The target is the various environmental stresses-induced protein Ves, from Burkholderiaceae.

Target sequence: MSAVDVRLIASVPEEPWRNGGGVTRTLATGSGQWRISLAEIERDGPYSRFEAFSRTSLVLRGGGVTLRDRNAVVQLKPFEAVEYDGDIAWNAFLVEGPVTALNVMSVRGRYRTRVRTITDSIDVRPSCMTVVVVVALDGGCTFYEPGTHLAGSVEPGQMVVVNDVTRPLRLAPMVTPPATRAQGKLAVLVTIEPSGVRIND

Starting nanobody sequence: EVQLVESGGGQVETGGSLRLSCQASGSTFSRYTMAWFRQRPGKEREFVATITSISGSTTYGSSVKGRFTISRDNAKSTVYLQMNSLKPEDTAVYYCYAYRVVDNSWGQGTQVTVSS

In silico complex, binder last:
């Protein structure tokens, strides 16, 4: 059965980074194995390492971030989700001014994480028990699970976590005046799905 | 970028009422969750109330629930805080806050003083 948790992002404390280069709001966590956060990145500087974690980032505001290591470069462009190694001590370089980024971290090999923006209605169809997170952008989003009649909405400034999703979950624009439909992005959709890979030897 | 200006602060006796206003400019007001926070002397800034942009759903801090009412007028780009049954503990600088995922802003604050 699905469990629902609608939250006000503004009520989540900002945690300053030790190096002073930004702040993070931790939006959701699960079992010590995954975390979703929203970062305001104000200056170039090092990223923290997270041993044995994979990291997926989606830049929501700003010109993007170039991540560098001795042997690798990762380019985080606006609105392009990128998965990369969380275990590397990346140095971050802002392409053009401050950045807002959504980050998802999960234990490597245990989860398949997908992050994308949505612009219209979509059915989320899990293959197994899935965590679905919706972060409202412009215009707001309704969610509905027909099999259980679970229903609700997230508005700009809110997010929802729907745990244990095993049935299709419908996401749709909230009813708004036609003039506001031209705003583009409805929400960020995050799915965190067990990979089916056993972790035990 | 949204800019916020609070008004309506002042001095009031215990048990009295006061209405704060916050005028927004510079961006589309109807896309923001609006909130009031306060900072009491010697304390960290604390949550008072929020109101969502589309449905107008509200949430209150436990110390003000039942006494304070947040409302908004999107046509006037204004959020209000009606404060009733005021107590000396409500003495603080009150801050208007506008939030959406890619943008946020604080007002400069307005002083509310509740005398015994």
């Amino acid at each position: 059965m699905s469990a629902v948790d609608v939250r006000l992002i503004a009520s989540v404390p900002e945690e300053p980074w030790r190096n002073g280069g930004g702040v993070t709001r931790t939006l959701a966590t699960g079992s010590g194995q995954w975390r979703i956060s929203l970062a305001e990145i104000e200056r170039d500087g090092p990223y923290s390492r997270f041993e044995a974690f994979s990291r997926t980032s989606l830049v929501l505001r700003g010109g993007g971030v170039t991540l560098r290591d001795r042997n690798a470069v990762v380019q985080l462009k606006p609105f392009e989700a990128v998965e990369y190694d969380g275990d590397i001590a990346w140095n971050a370089f802002l392409v053009e001014g401050p950045v807002t980024a959504l980050n998802v971290m999960s234990v490597r090999g245990r989860y398949r994480t997908r992050v994308r923006t949505i612009t219209d209605s979509i059915d989320v169809r899990p293959s197994c028990m899935t965590v679905v997170v919706v972060v409202a952008l412009d215009g707001g989003c309704t969610f509905y699970e027909p099999g259980t009649h679970l229903a609700g909405s997230v508005e700009p400034g809110q997010m929802v976590v729907v745990n244990d999703v095993t049935r299709p979950l419908r996401l749709a624009p909230m009813v708004t005046p036609p003039a506001t439909r031209a705003q583009g992005k409805l929400a960020v959709l995050v799915t965190i799905e067990p990979s089916g890979v056993r972790i035990n030897d | 970028e949204v800019q916020l200006v609070e008004s309506g602060g002042g001095q009031v006796e215990t048990g009295g009422s006061l209405r704060l206003s916050c005028q927004a400019s510079g961006s589309t007001f109807s896309r923001y969750t609006m909130a009031w926070f306060r900072q009491r002397p010697g304390k960290e800034r604390e949550f008072v109330a929020t109101i969502t942009s589309i449905s107008g759903s509200t949430t209150y801090g436990s110390s003000v629930k039942g006494r304070f009412t947040i409302s908004r007028d999107n046509a006037k780009s204004t959020v209000y805080l009606q404060m009733n049954s005021l107590k000396p503990e409500d003495t603080a600088v009150y801050y208007c806050y506008a939030y959406r995922v890619v943008d946020n802003s604080w007002g400069q604050g307005t002083q509310v003083t509740v005398s015994s």

All structures and effects described here are computed predictions, assessed at the binding interface, and none has been measured.

The first mutant, T52K/Y97W, is predicted to weaken binding greatly. In the starting design, the binder's Thr52 in CDR2 hydrogen-bonds to target Glu155 and rests against Glu155 and Gln158. Binder Tyr97 in CDR3 lies against target Ala10 and hydrogen-bonds to Arg25. Both substitutions trade a hydroxyl for extra bulk, but the mutant cannot be placed reliably on the target, and their effects cannot be separated. The starting design remains the reference, the best design so far and the basis for the next mutant.

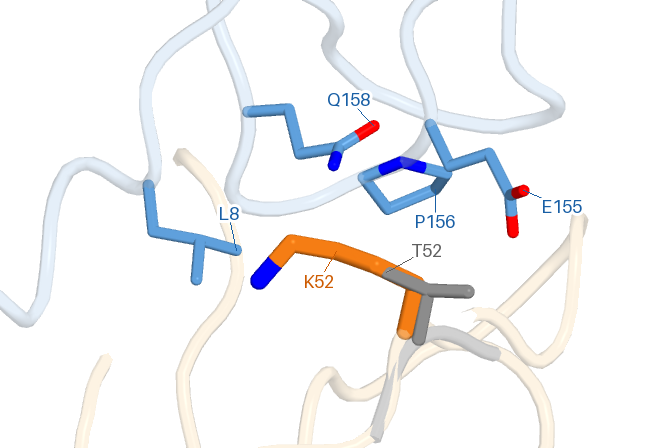
T52K overlaid on the starting pose, with the old side chain gray, the new one orange, and target Leu8, Glu155, Pro156 and Gln158 blue. Only one of the repeated predictions is pictured each time, with dashes for its possible hydrogen bonds; the text goes by what most predictions agree on, which may be fewer bonds.

With T33V, predicted binding is stronger. Thr33, in the binder's CDR1, hydrogen-bonds to the backbone of target Pro156. Valine has nearly the same shape, with a methyl in place of the hydroxyl, and instead packs against target Leu8 and Gly157. Elsewhere, binder Arg31 gains contact with target Asp138 and binder Val102 with target Thr100, while Tyr97 loses its packing and hydrogen bond. Nonpolar contact beside Leu8 may be worth more than the polar interactions given up. This mutant becomes the reference.

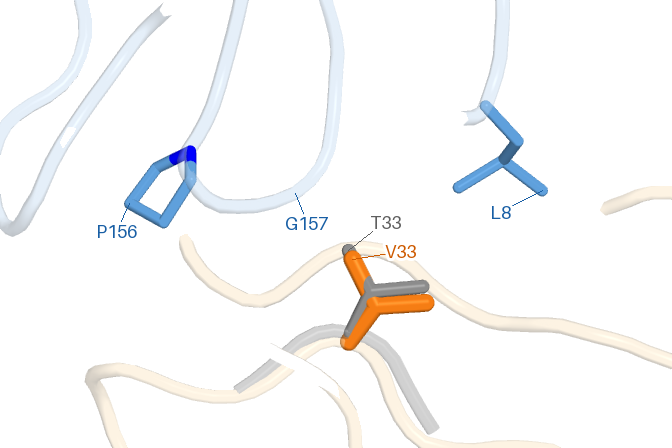
T33V with target Leu8, Pro156 and Gly157.

T28I/R31I, also in CDR1, is expected to enhance affinity. Binder position 28 has no lasting contact with the target as either residue. Binder Arg31 leans on target Asp138 and hydrogen-bonds to Gln183, whereas isoleucine keeps only the Asp138 contact. These contacts do not explain the gain, and neither substitution can take the credit alone. Both join T33V in the new reference.

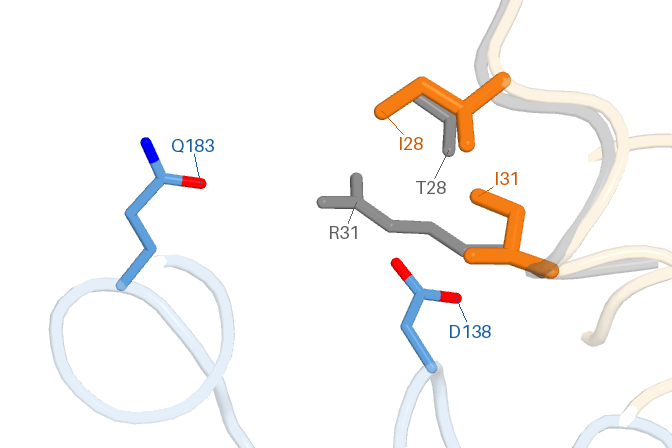
T28I/R31I with target Asp138 and Gln183.

V33I/Y97D is predicted to be strongly deleterious. In the reference, binder Val33 fits against target Leu8 and Gly157, while binder Tyr97 only grazes target Ala10 and Arg25. No dependable binding mode emerges for the mutant. Isoleucine might crowd the valine's site, or aspartate might be a poor replacement for an aromatic ring, but the pair cannot distinguish these possibilities. Neither is kept.

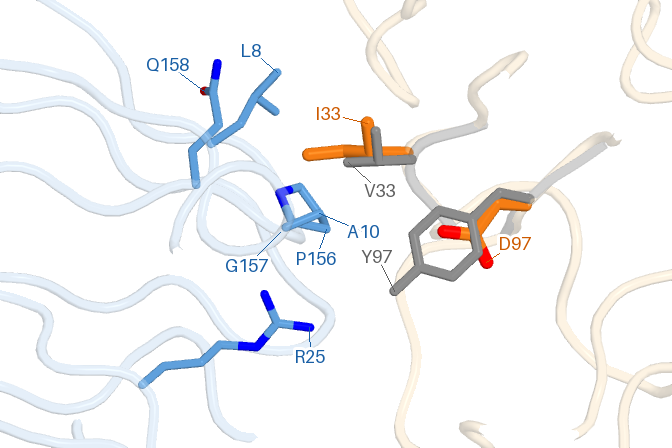
V33I/Y97D overlaid on the reference pose, near target Leu8, Ala10, Arg25 and Gly157.

Predicted binding is much weaker with Y99I. Tyr99, in the binder's CDR3, lies against Ile9 and Ala10 in a target helix and Gly157 in a strand. With isoleucine, the complex has no clear predicted arrangement. A short, branched side chain probably cannot span these parts of the target as a flat ring does, even though it is hydrophobic. Tyr99 stays.

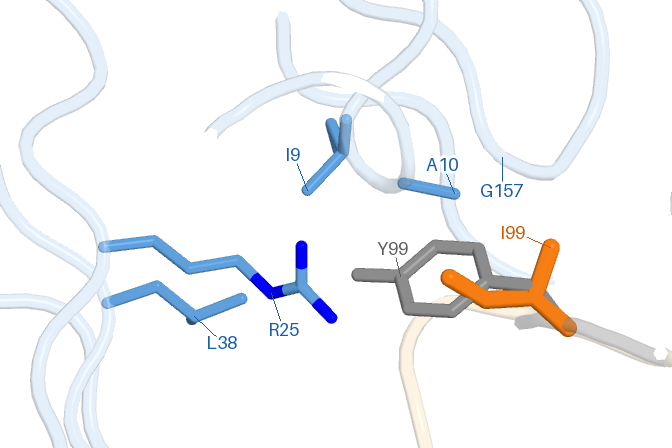
Y99I overlaid on the reference pose, near target Ile9, Ala10 and Gly157.

V101M is expected to reduce affinity sharply. Binder Val101, in CDR3, nestles against target Leu38 and Leu137. Methionine retains these neighbors and also reaches target Ile9, Leu60 and Val135. Meanwhile, binder Ile31 picks up target Pro178, and binder Val102 loses target Thr100. Touching more residues need not mean fitting better: the longer, more flexible side chain may crowd this hydrophobic patch or shift the loop, though the contacts alone do not explain so large a loss. The reference keeps valine.

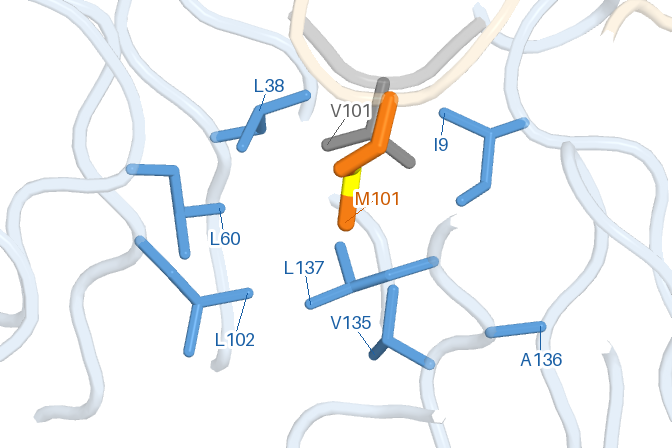
V101M among target Ile9, Leu38, Leu60, Val135 and Leu137.

The CDR2 substitution S55R is predicted to be neutral. Binder Ser55 hydrogen-bonds to target Glu155 through both its backbone and its side chain. Arginine preserves the backbone bond, hydrogen-bonds to target Ser153, and lies along Glu155 and Met174, without forming a salt bridge. The new contacts seem only to offset the loss of the serine's side-chain bond, and the reference is unchanged.

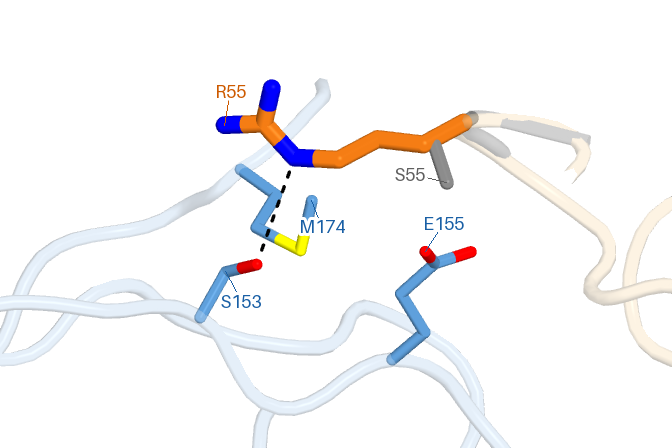
S55R with target Ser153, Glu155 and Met174.

Y99N/V102I is expected to hurt binding badly. Asparagine removes the binder ring that covers target Ile9, Ala10 and Gly157. Isoleucine enlarges binder Val102, a CDR3 residue that sits against target Leu60, Arg61 and Thr100 and makes a backbone hydrogen bond to Arg61. The mutant's position on the target is uncertain. Given Y99I, losing the ring could be enough to explain this, so the effect of V102I is unresolved. Both are dropped.

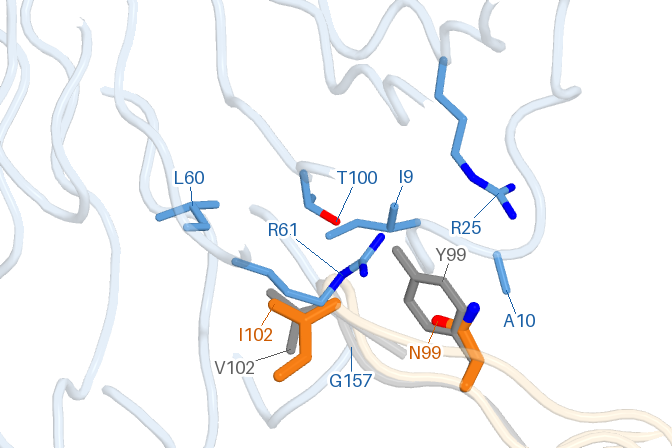
Y99N/V102I overlaid on the reference pose, near target Ile9, Ala10, Leu60, Arg61, Thr100 and Gly157.

Y99L is predicted to weaken binding severely. Leucine branches farther from the backbone than isoleucine, yet it too yields no trustworthy complex and is set aside. The difficulty therefore seems to lie less in branching than in the lack of a broad ring against target Ile9, Ala10 and Gly157.

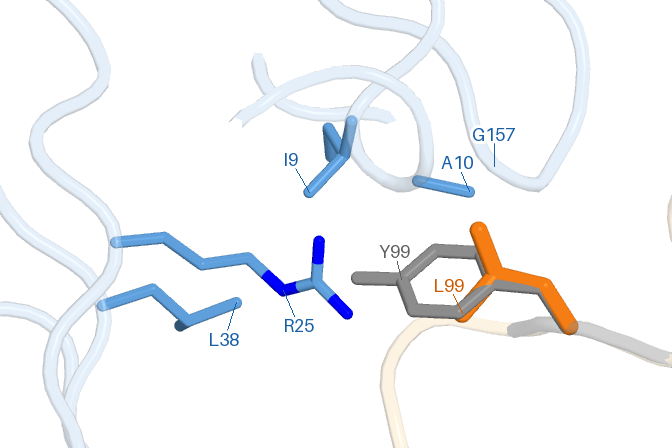
Y99L overlaid on the reference pose, near target Ile9, Ala10 and Gly157.

With Y99F, predicted binding is about the same. Phenylalanine maintains the packing against target Ile9, Ala10 and Gly157, and binder Ile28 gains a contact with target Pro178. Because this substitution removes only the hydroxyl, comparison with isoleucine and leucine suggests that the aromatic ring is what matters here. With no clear gain, the reference retains tyrosine.

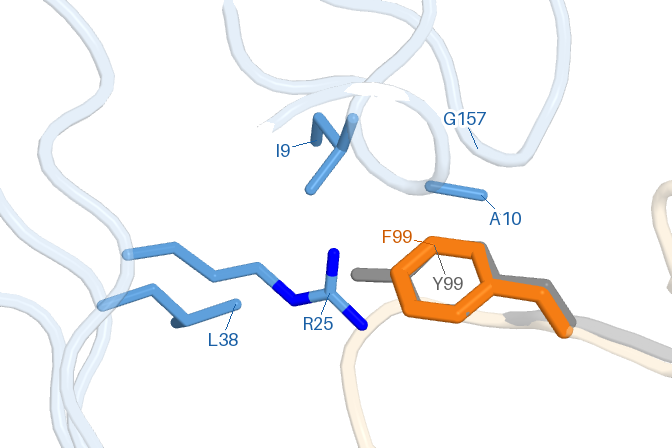
Y99F with target Ile9, Ala10, Arg25, Leu38 and Gly157.

For I54T/S55N, a large reduction in affinity is expected. Binder Ile54, in CDR2, covers the target loop residues Glu155, Pro156 and Met174, and its backbone joins Ser55 in hydrogen-bonding to Glu155. The mutant finds no convincing placement. Threonine offers less nonpolar surface, and asparagine may disturb the bonding around the glutamate. Since position 55 tolerates arginine, I54T is the likelier cause, but it is not tested alone. Neither substitution is carried forward.

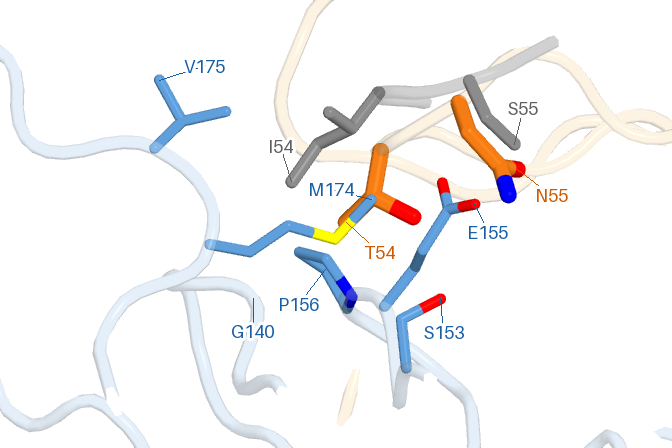
I54T/S55N overlaid on the reference pose, near target Ser153, Glu155, Pro156 and Met174.

I31V/Y99G is predicted to be highly deleterious. Valine shortens the binder side chain that meets target Asp138. Glycine removes the side chain facing target Ile9, Ala10 and Gly157 altogether, and may also loosen CDR3. The resulting complex is too uncertain to interpret. The outcome agrees with the other mutants lacking a ring at position 99 and says little about I31V itself. The reference stands.

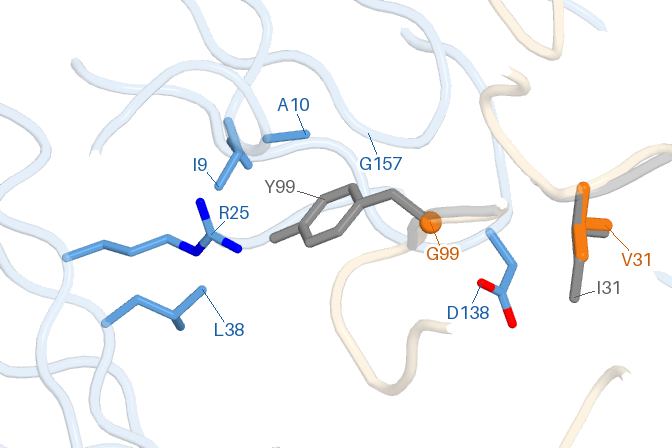
I31V/Y99G overlaid on the reference pose, near target Ile9, Ala10, Asp138 and Gly157.

V33P makes predicted binding far weaker. Binder Val33 packs against target Leu8 and Gly157, but with proline no reliable interface is modelled. Although also small and nonpolar, proline restricts the backbone and lacks an amide hydrogen, so it may distort the end of CDR1. Valine is retained.

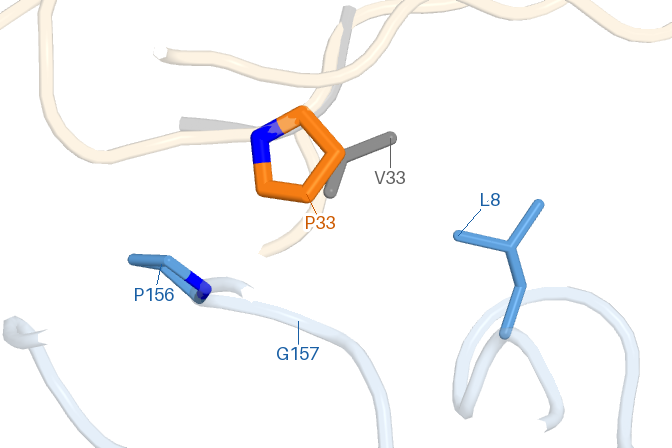
V33P overlaid on the reference pose, near target Leu8, Pro156 and Gly157.

T52N/V102I is expected to reduce affinity greatly. Asparagine changes the shape and reach of binder Thr52, which touches and hydrogen-bonds to target Glu155. Isoleucine adds bulk where binder Val102 meets target Leu60, Arg61 and Thr100. Both changes look mild, yet the mutant has no well-defined binding mode and is discarded. V102I is shared with another much poorer mutant, but in each case its partner could be responsible.

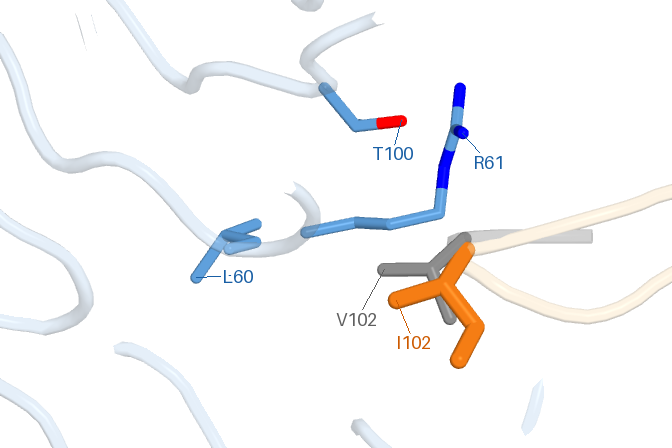
V102I overlaid on the reference pose, near target Leu60, Arg61 and Thr100.

With Y97R, predicted binding is much weaker. Binder Tyr97 only brushes target Ala10 and Arg25, so its contacts do not explain why the mutant can no longer be placed with confidence. Repulsion from target Arg25 is conceivable, as is the loss of a ring that supports the binder's own structure. The reference keeps tyrosine.

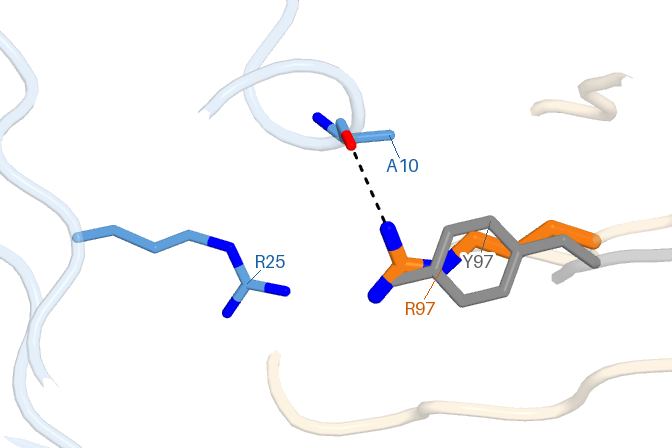
Y97R with target Ala10 and Arg25.

Y97D on its own is predicted to be strongly deleterious. Aspartate could in principle pair with target Arg25, but it gives no credible complex and is not adopted. As opposite charges both fare poorly, repulsion cannot be the common explanation. Binder Tyr97 may instead help hold CDR3 in shape, or occupy a site that tolerates charge badly. This substitution is also enough to account for the V33I/Y97D result, leaving the effect of V33I unknown.

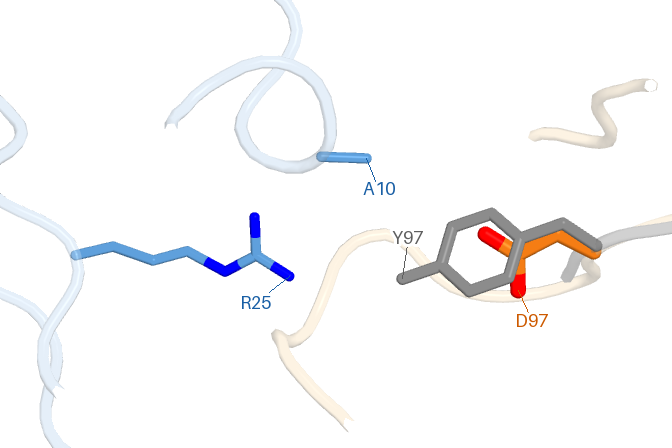
Y97D overlaid on the reference pose, near target Ala10 and Arg25.

T50V is expected neither to help nor to hurt. Binder position 50, in CDR2, contacts target Leu8 as either threonine or valine, while binder Val33 loses its contact with target Gly157. The hydroxyl appears dispensable, but the same exchange that is predicted to help at position 33 brings no gain here, even beside the same leucine. Thr50 stays.

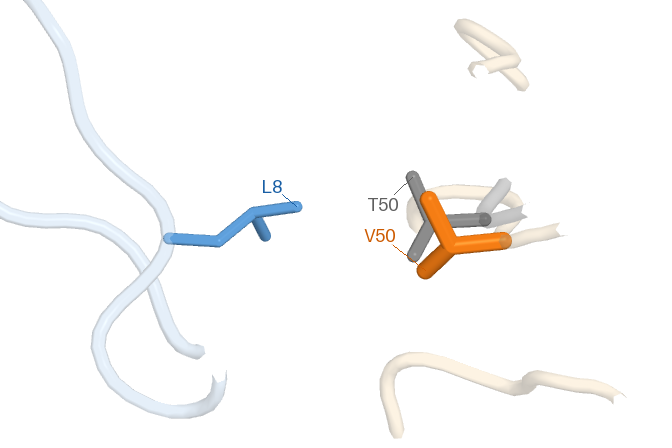
T50V with target Leu8.

The best design overall is T28I/R31I/T33V. Its predicted binding is much stronger than that of the starting nanobody, although confidence in its modelled interface is only moderate.

Final sequence: EVQLVESGGGQVETGGSLRLSCQASGSIFSIYVMAWFRQRPGKEREFVATITSISGSTTYGSSVKGRFTISRDNAKSTVYLQMNSLKPEDTAVYYCYAYRVVDNSWGQGTQVTVSS

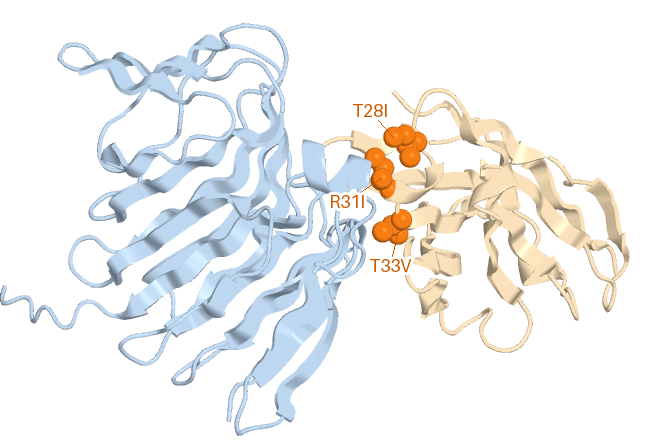
The final complex, with the target pale blue, the binder pale orange, and the T28I/R31I/T33V side chains as orange spheres.

Against this target, the predictions favor closely fitted nonpolar side chains alongside polar anchors. In CDR3, they favor an aromatic ring, tyrosine or phenylalanine, at binder position 99 against target Ile9, Ala10 and Gly157, and compact Val101 against target Leu38 and Leu137. Binder Val102, beside target Leu60, Arg61 and Thr100, is safest left alone, and Tyr97 is worth keeping despite its slight contact. In CDR1, they favor Val33 against target Leu8 and Gly157, along with Ile28 and Ile31 as a pair, the latter touching target Asp138.

The polar anchors are target Glu155, held by hydrogen bonds from binder Thr52, Ser55 and the backbone of Ile54, and target Asp138, whose salt bridge with binder Arg100 is never tested by substitution. Ile54 also supplies nonpolar packing against target Pro156 and Met174. There is some latitude for valine at binder position 50 and arginine at 55. The predictions argue against losing the ring at 99, placing a charge at 97, lengthening 101 to methionine, or putting proline at 33. They also suggest caution at 52, 54 and 102, where the evidence comes only from double mutants.